Fitting a minibinder to an HPt domain

How do you hold on to a surface where greasy side chains sit right beside charged ones? That is the problem posed by this HPt domain-containing protein from Hyphomicrobiales. Burying its nonpolar patches can favor binding, but any charged or polar group shut away from water needs a new partner. Our starting point is a 74-residue minibinder that meets the site with two helices.

The target sequence is: MGQAVLNAEHPVFSSPAGESQLEARSRPVDLVHLARQTGGNRGLEEEVLQIFLKQAHKLAREMEQGCDCDARKLAAHNLKGAARAVGAFNVANCAGDLEDHPSEAAYVSSLVAEVNITCDYISSLLR

The starting binder is: MEDAEEAAQKAMKAFLRFYRRLLDELDDAPAGSSDSFYFLFYATYPLALILAIFFKLFRAIRERRRRREEEEEQ

This is the structural model for those sequences.
Amino acid sequence: MGQAVLNAEHPVFSSPAGESQLEARSRPVDLVHLARQTGGNRGLEEEVLQIFLKQAHKLAREMEQGCDCDARKLAAHNLKGAARAVGAFNVANCAGDLEDHPSEAAYVSSLVAEVNITCDYISSLLR
Amino acid sequence: MEDAEEAAQKAMKAFLRFYRRLLDELDDAPAGSSDSFYFLFYATYPLALILAIFFKLFRAIRERRRRREEEEEQ
């Protein structure tokens, strides 16, 4: 009974070698990208992060509460653009997937989860 | 004289603070979630566009400044 759904597709070795950039790349916000956009202005970076945090959190909450698919697609498109601008590329990828499949509850769940991770990260930076 | 990029950064910062306060007022409104929903979607559309415009403006200002400095070295 123990060989359920888990195949060895993600072996234990994914962590120990340590340095696969493709697997460990996912900081929620690319702060180097953001600094390039703002010219290194830390006060501006903080304002950009605060408004993105608020927008992303609110959009994710509204999508979770069940908007229609046209509104969801539009919000995902807008969130993708804002996320790319600030360097939240994991959110942007999830938003792009949802934009392409706006009726799929699994993509909403994935986007909401990624937004929560990213918002927690941003909150820790601003504290 | 302060450079144009610094002035644009200050303007963007002030605008983002104002916009965040506006969104905070909407959070406090007890409106039905349907109406809040569509307003939020339309209100958030400008953010992606505003960020893109300001960041492109910053790049253009930096490139013009670099070209001007190269010309002044002759």

All structures and binding outcomes here are computed, and none has been measured.

The binder's first helix runs past target L44, E47, I51 and K54, while its second crosses target Q55, L59 and A82 and reaches Q37 and T38. Each mutant is built from and compared with the current lead, initially the starting binder.

The first mutant combines R17W, R20L, D24Y and F55W. Binder R17 touches target E47, while R20 forms a salt bridge with E47 and contacts Q50 and I51. Binder D24 pairs with target K54, and F55 rests against target Q37, T38 and A85. When these replacements enter the lead, predicted binding is greatly weakened. No reliable pose emerges. Trading complementary charges for bulky neutral groups is a plausible cause, though the four effects cannot be separated.

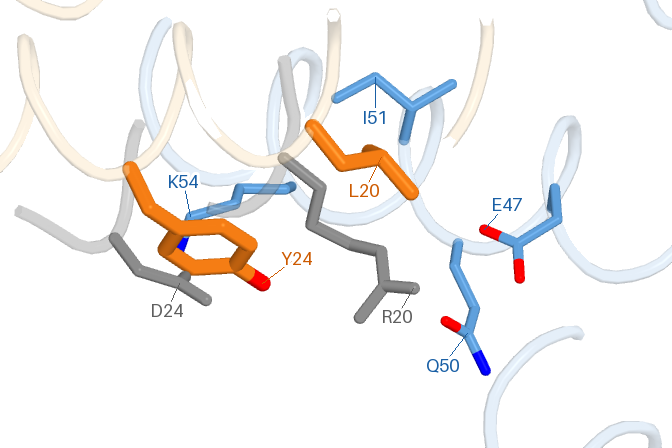
R20L and D24Y overlaid on the earlier pose near target E47, Q50, I51 and K54, with old side chains gray, new ones orange and target residues blue. Here and below, any dashes link polar atoms that lie close in one sampled model; the text goes by what most predictions agree on, which may be fewer bonds.

Next come K13L, Y45K, L47F and R62Q. Binder K13 touches target G43 and E47, Y45 touches N78, L47 lies against I51 and Q55, and R62 hydrogen-bonds to the R36 backbone. Compared with the lead, this set produces tighter predicted binding, and all four replacements carry forward. Binder F47 keeps the leucine's partners and adds target V48, F52, A82 and V86. Binder L13 meets target L44 and E47, while K45 and Q62 only graze the surface. The ring probably fills a nonpolar hollow more completely, although it is not tested alone.

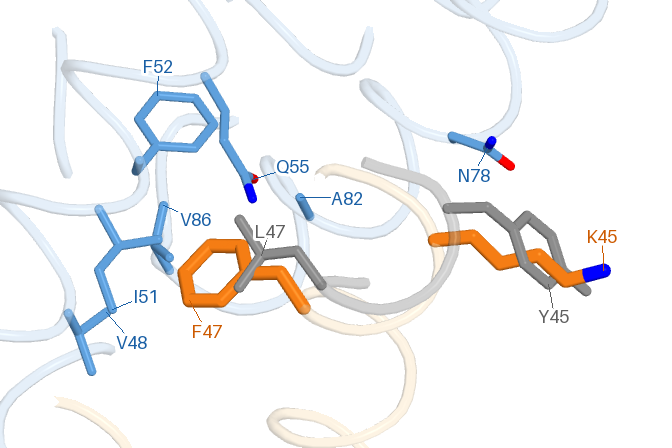
L47F and Y45K with target V48, I51, F52, Q55, N78, A82 and V86.

Now take L13T, F39W and F55H. Binder L13 covers target L44 and E47, F39 has no consistent partner, and F55 sits against Q37, T38 and A85. The predicted verdict is unfavorable. Of those target partners, binder T13 keeps only L44 and H55 only Q37, while W39 finds none. Reduced packing may explain the decline.

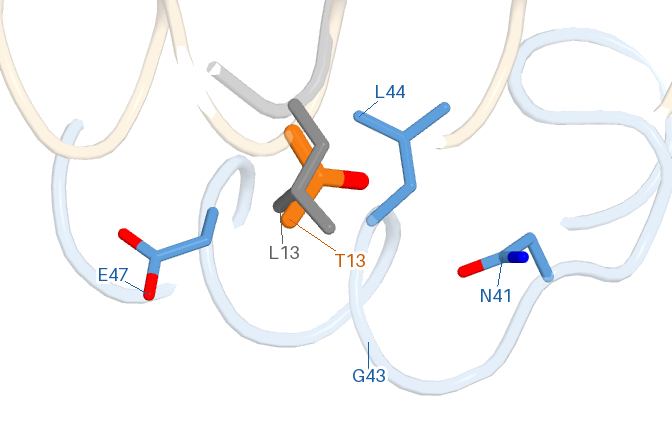
L13T beside target N41, G43, L44 and E47.

Another mutant brings L13Q, L16A, F37P and A43L. Binder L13 and L16 together cover target L44, E47, V48 and I51. Binder F37 touches target A71, and A43 makes a backbone hydrogen bond with Q55. With these replacements, modelled binding weakens sharply, and the binder cannot be placed with confidence. Alanine removes most of a well-packed side chain and proline can distort a helix, so either could contribute.

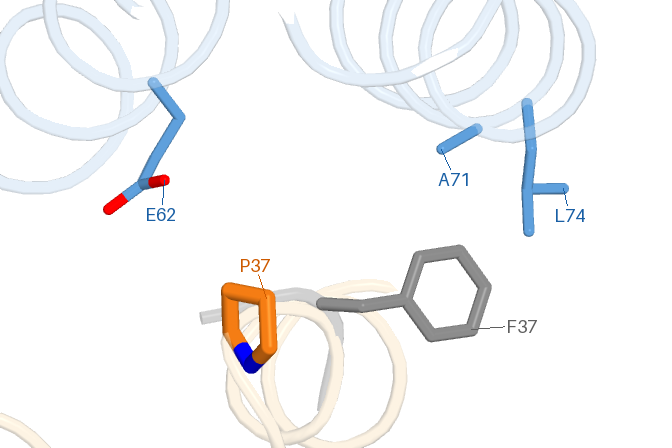
F37P superimposed on the earlier pose near target E62, A71 and L74.

R17Q, D27W, A43V and F55L follow. Binder R17 now forms a salt bridge with target E47, and D27 pairs with K54 and K58. Binder A43 bonds through its backbone to target Q55, and F55 covers Q37, T38 and A85. The set produces much looser predicted binding than the lead, with no dependable pose. Losing charged partners for both the target's glutamate and its lysines is one likely cost.

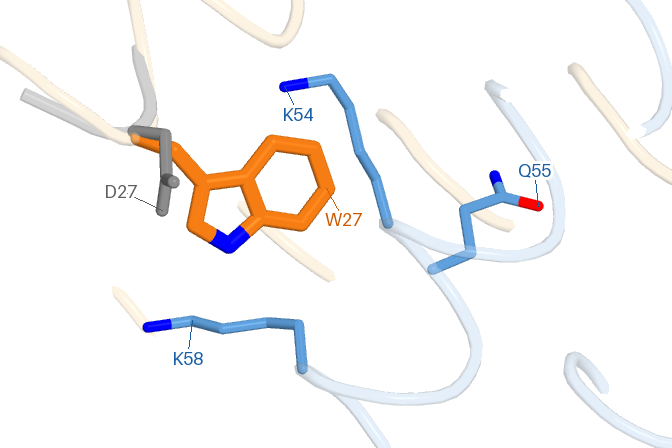
D27W with target K54, Q55 and K58.

Consider M12L, L13I, R17K and F55M. Binder M12 and L13 touch target L44, L13 and R17 meet E47, and F55 lies by Q37, T38 and A85. The computed verdict is strongly unfavorable. The pose is too uncertain to explain why. Each replacement preserves charge or nonpolar character, a reminder that similar chemistry need not mean similar shape.

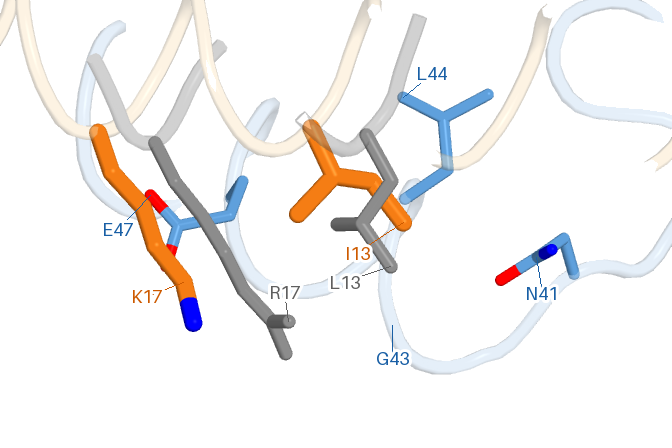
L13I and R17K near target N41, G43, L44 and E47.

The next set is S36E, L40K and F55H. Binder S36 hydrogen-bonds to target E62, L40 touches L59, and F55 has its usual partners around Q37. When these enter the lead, predicted binding is essentially unchanged, and the lead stays. Binder E36 and K40 make no lasting contacts, but H55 rests against target R36 and hydrogen-bonds to its backbone. That bond may offset some losses, and it suggests that histidine alone need not account for the earlier decline.

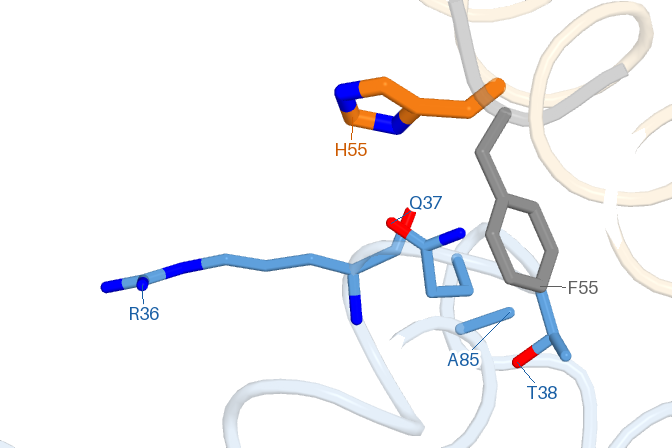
F55H among target R36, Q37, T38 and A85.

R20N and F47I alter both helices. Binder R20 pairs with target E47 and touches Q50 and I51, while F47 occupies the hollow around F52, A82 and V86. Together they produce far looser predicted binding, and no convincing pose. Asparagine lacks arginine's charge and reach, and branched isoleucine probably cannot fill the space of a flat ring.

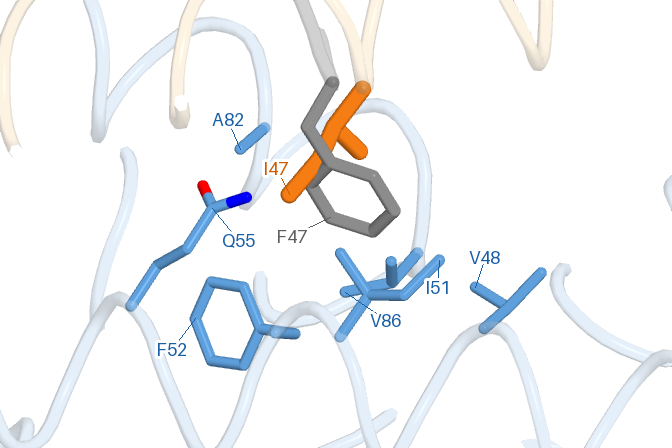
F47I with target V48, I51, F52, Q55, A82 and V86.

Then come Q9H, F47Y and A48S. Binder Q9 hydrogen-bonds to the target T38 backbone and touches N41. Binder F47 sits in its hollow, and A48 lies against target G81 and A82. Here the predicted verdict is heavily unfavorable, with the complex left uncertain. Tyrosine and serine each bring a hydroxyl to a largely nonpolar contact, where it might be buried without a partner.

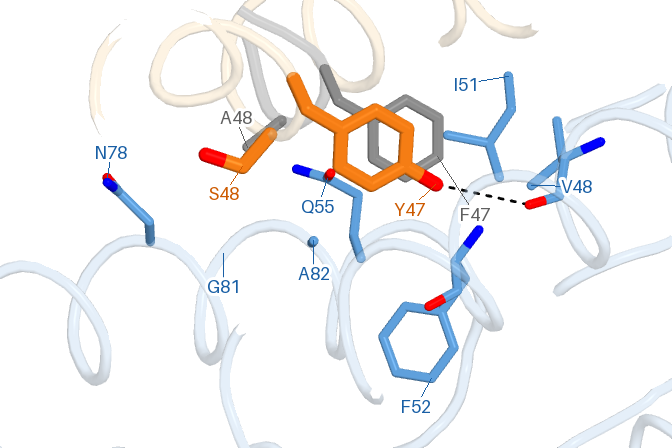
F47Y and A48S near target V48, I51, F52, Q55, N78, G81 and A82.

F47G and F55M replace the binder ring in the hollow and the one beside target Q37, T38 and A85. When both are introduced, expected binding falls steeply, and no trustworthy pose remains. Glycine would leave the hollow empty and tends to loosen helices. Methionine has now appeared in two sharply weaker mutants, so it may share responsibility.

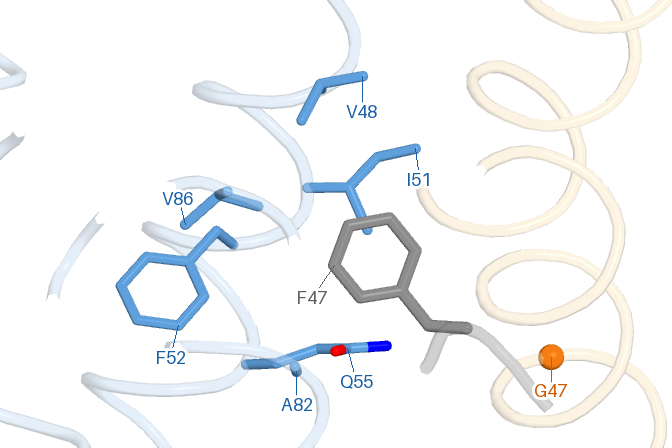
F47G laid over the earlier pose beside target V48, I51, F52, Q55, A82 and V86.

Now try F37Y, F39W, K45L and F54L. Binder F37 touches target A71, F39 has no regular partner, K45 brushes N78, and F54 contacts L44. This combination produces looser predicted binding than the lead. Binder W39 reaches target K58 and L45 settles against N78, but Y37 hardly meets A71 and L54 loses L44. Binder L16 also lets go of target V48. The new contacts apparently fail to repay the lost nonpolar packing.

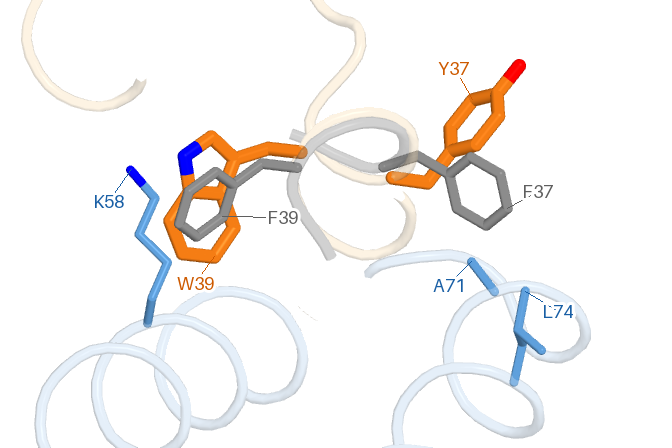
F37Y and F39W with target K58, A71 and L74.

Y19Q, F41L and F58L each replace an aromatic ring. Binder Y19 lies against target I51, F41 against L74, and F58 against T38 and G39. The predicted verdict is favorable, and this mutant becomes the current lead. Binder Q19 hydrogen-bonds to target Q55. Binder L41 touches target L74 and A75 and makes a backbone hydrogen bond with N78, while L58 keeps T38. Binder T44 also gains a hydrogen bond to target N78, although S36 loses its bond to E62. Smaller side chains may let the helices settle into better polar pairings, but the credit belongs to the set.

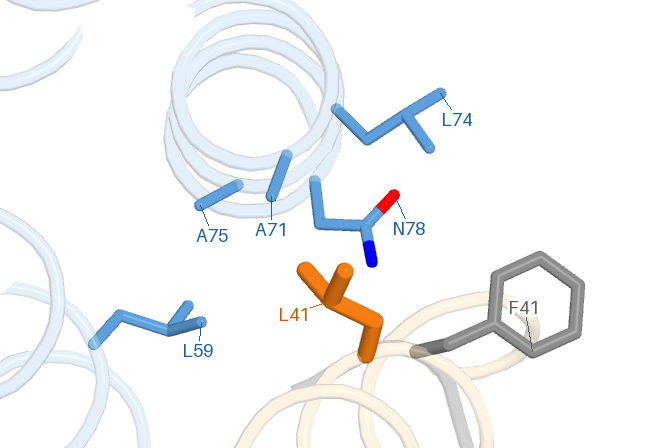
F41L beside target L59, A71, L74, A75 and N78.

The following mutant carries L26P, A48V, L58I and R59F. Binder L26 skims target K58, A48 faces G81, L58 touches T38, and R59 lightly meets R36 and Q37. Introducing them greatly weakens modelled binding and leaves the pose unresolved. Proline may disrupt the first helix, and valine may be too bulky for the close approach to the target's glycine.

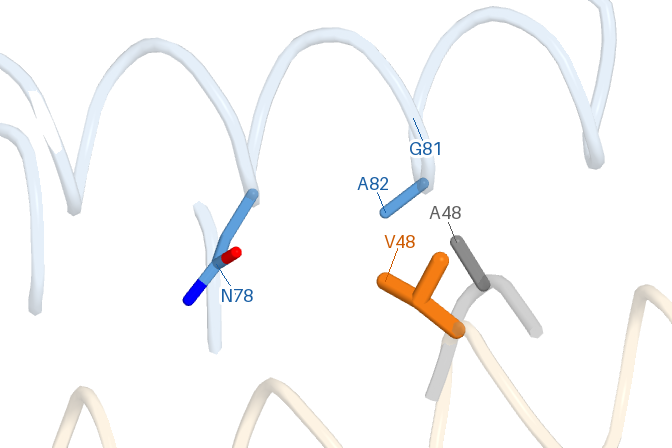
A48V facing target N78, G81 and A82.

K45Q and L58P change a binder lysine that grazes target N78 and a leucine that touches T38. The pair produces much looser predicted binding, without a credible pose. Since the lysine does little at the interface, proline is the likelier cause: it cannot donate the backbone hydrogen bond that a helix needs.

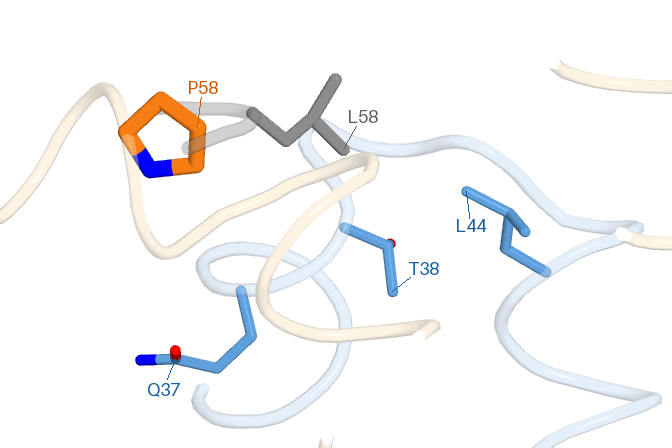
L58P placed on the earlier pose near target Q37, T38 and L44.

Next are D24S and F37Y. Binder D24 forms a salt bridge with target K54, and F37 now lies against E62, A71 and A75. The computed verdict is unfavorable. Binder S24 scarcely reaches target K54. Binder Y37 touches target E62, C67 and A71 and hydrogen-bonds to the A71 backbone, but loses A75. The missing salt bridge could explain the result, though tyrosine also appeared here in an earlier weaker mutant.

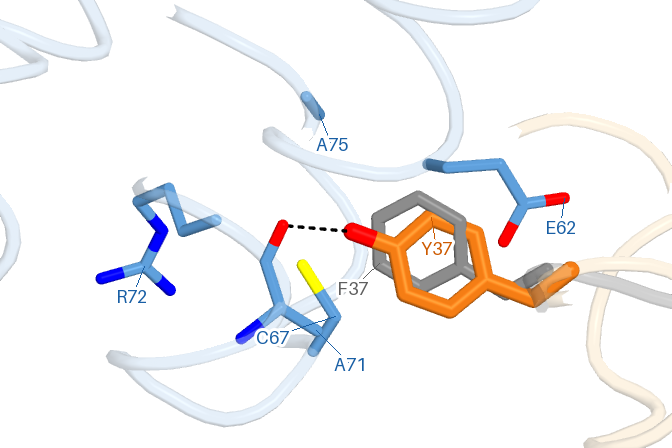
F37Y with target E62, C67, A71, R72 and A75.

D24E, L40H and K45S make up another set. Binder D24 pairs with target K54, L40 rests on K58 and L59, and K45 just reaches N78. With these in the lead, predicted binding is severely weakened, and no pose is reliable. Glutamate preserves the charge and lysine at binder position 40 was tolerated in another combination, so the earlier contacts offer no clear explanation.

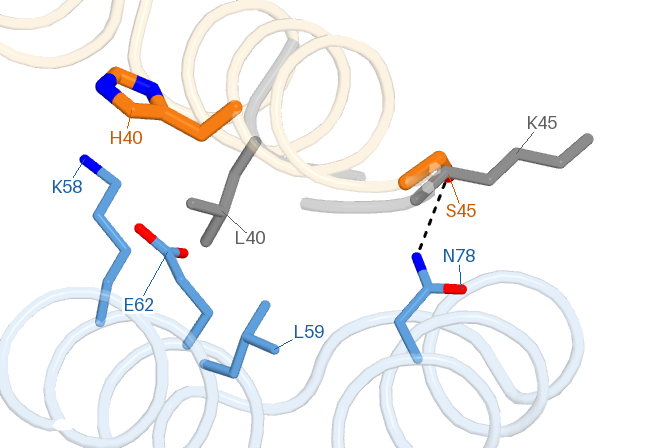
L40H and K45S near target K58, L59, E62 and N78.

M12L and L13R change neighboring binder residues. Both old side chains touch target L44, and L13 also meets E47. Compared with the lead, the pair produces tighter predicted binding, and both replacements are kept. Binder L12 maintains the contact with target L44, while R13 forms a salt bridge with E47 and a hydrogen bond to N41. The two seem to divide the work, with leucine covering nonpolar surface and arginine serving the polar groups beside it. M12L also belonged to a much weaker mutant, which shows how little a group's result says about each member.

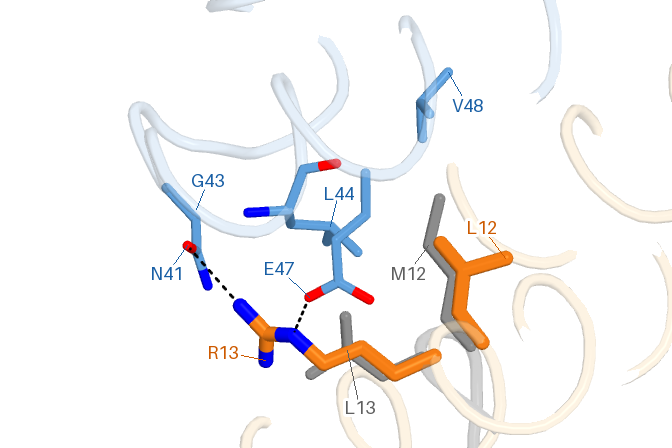
L13R and M12L with target N41, G43, L44, E47 and V48.

That mutant is the best design overall, and is predicted to bind far better than the start, with a confidently modelled interface. Its net replacements are M12L, K13R, Y19Q, F41L, Y45K, L47F, F58L and R62Q.

The final binder is: MEDAEEAAQKALRAFLRFQRRLLDELDDAPAGSSDSFYFLLYATKPFALILAIFFKLLRAIQERRRRREEEEEQ

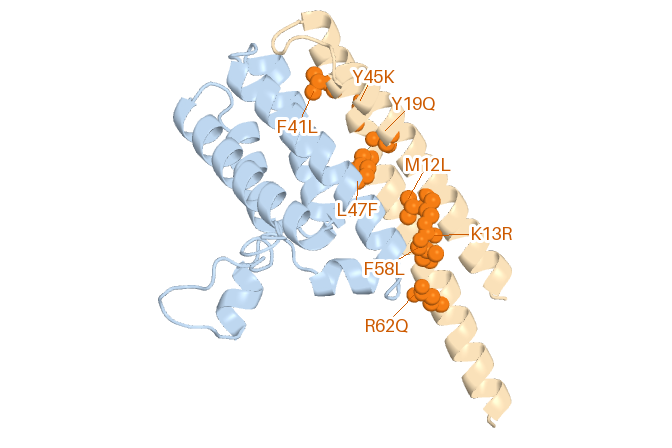
The whole final complex, with the target pale blue, the binder pale orange and side chains that differ from the start as orange spheres.

The predictions favor a nonpolar center with phenylalanine at binder position 47, against target I51, Q55, A82 and V86. Around it, binder leucines 12, 16 and 51 cover target L44, V48, I51 and A85, and small A48 faces target G81. Binder F37 and L41 cover the patch around target A71, L74 and A75. At the other end, binder F55 meets target L34, Q37 and T38, though histidine is tolerated there in one combination.

Along the edges, they favor matched polar partners: binder R13 for target E47 and N41, D24 and D27 for the target's K54 and K58 patch, and Q19 and T44 for target Q55 and N78. Every replacement was tested alongside others, so these preferences are inferences. The modelled results argue against putting proline in either helix, shrinking or adding a hydroxyl to the central ring, enlarging binder A48, or removing the acids that face the target's lysines.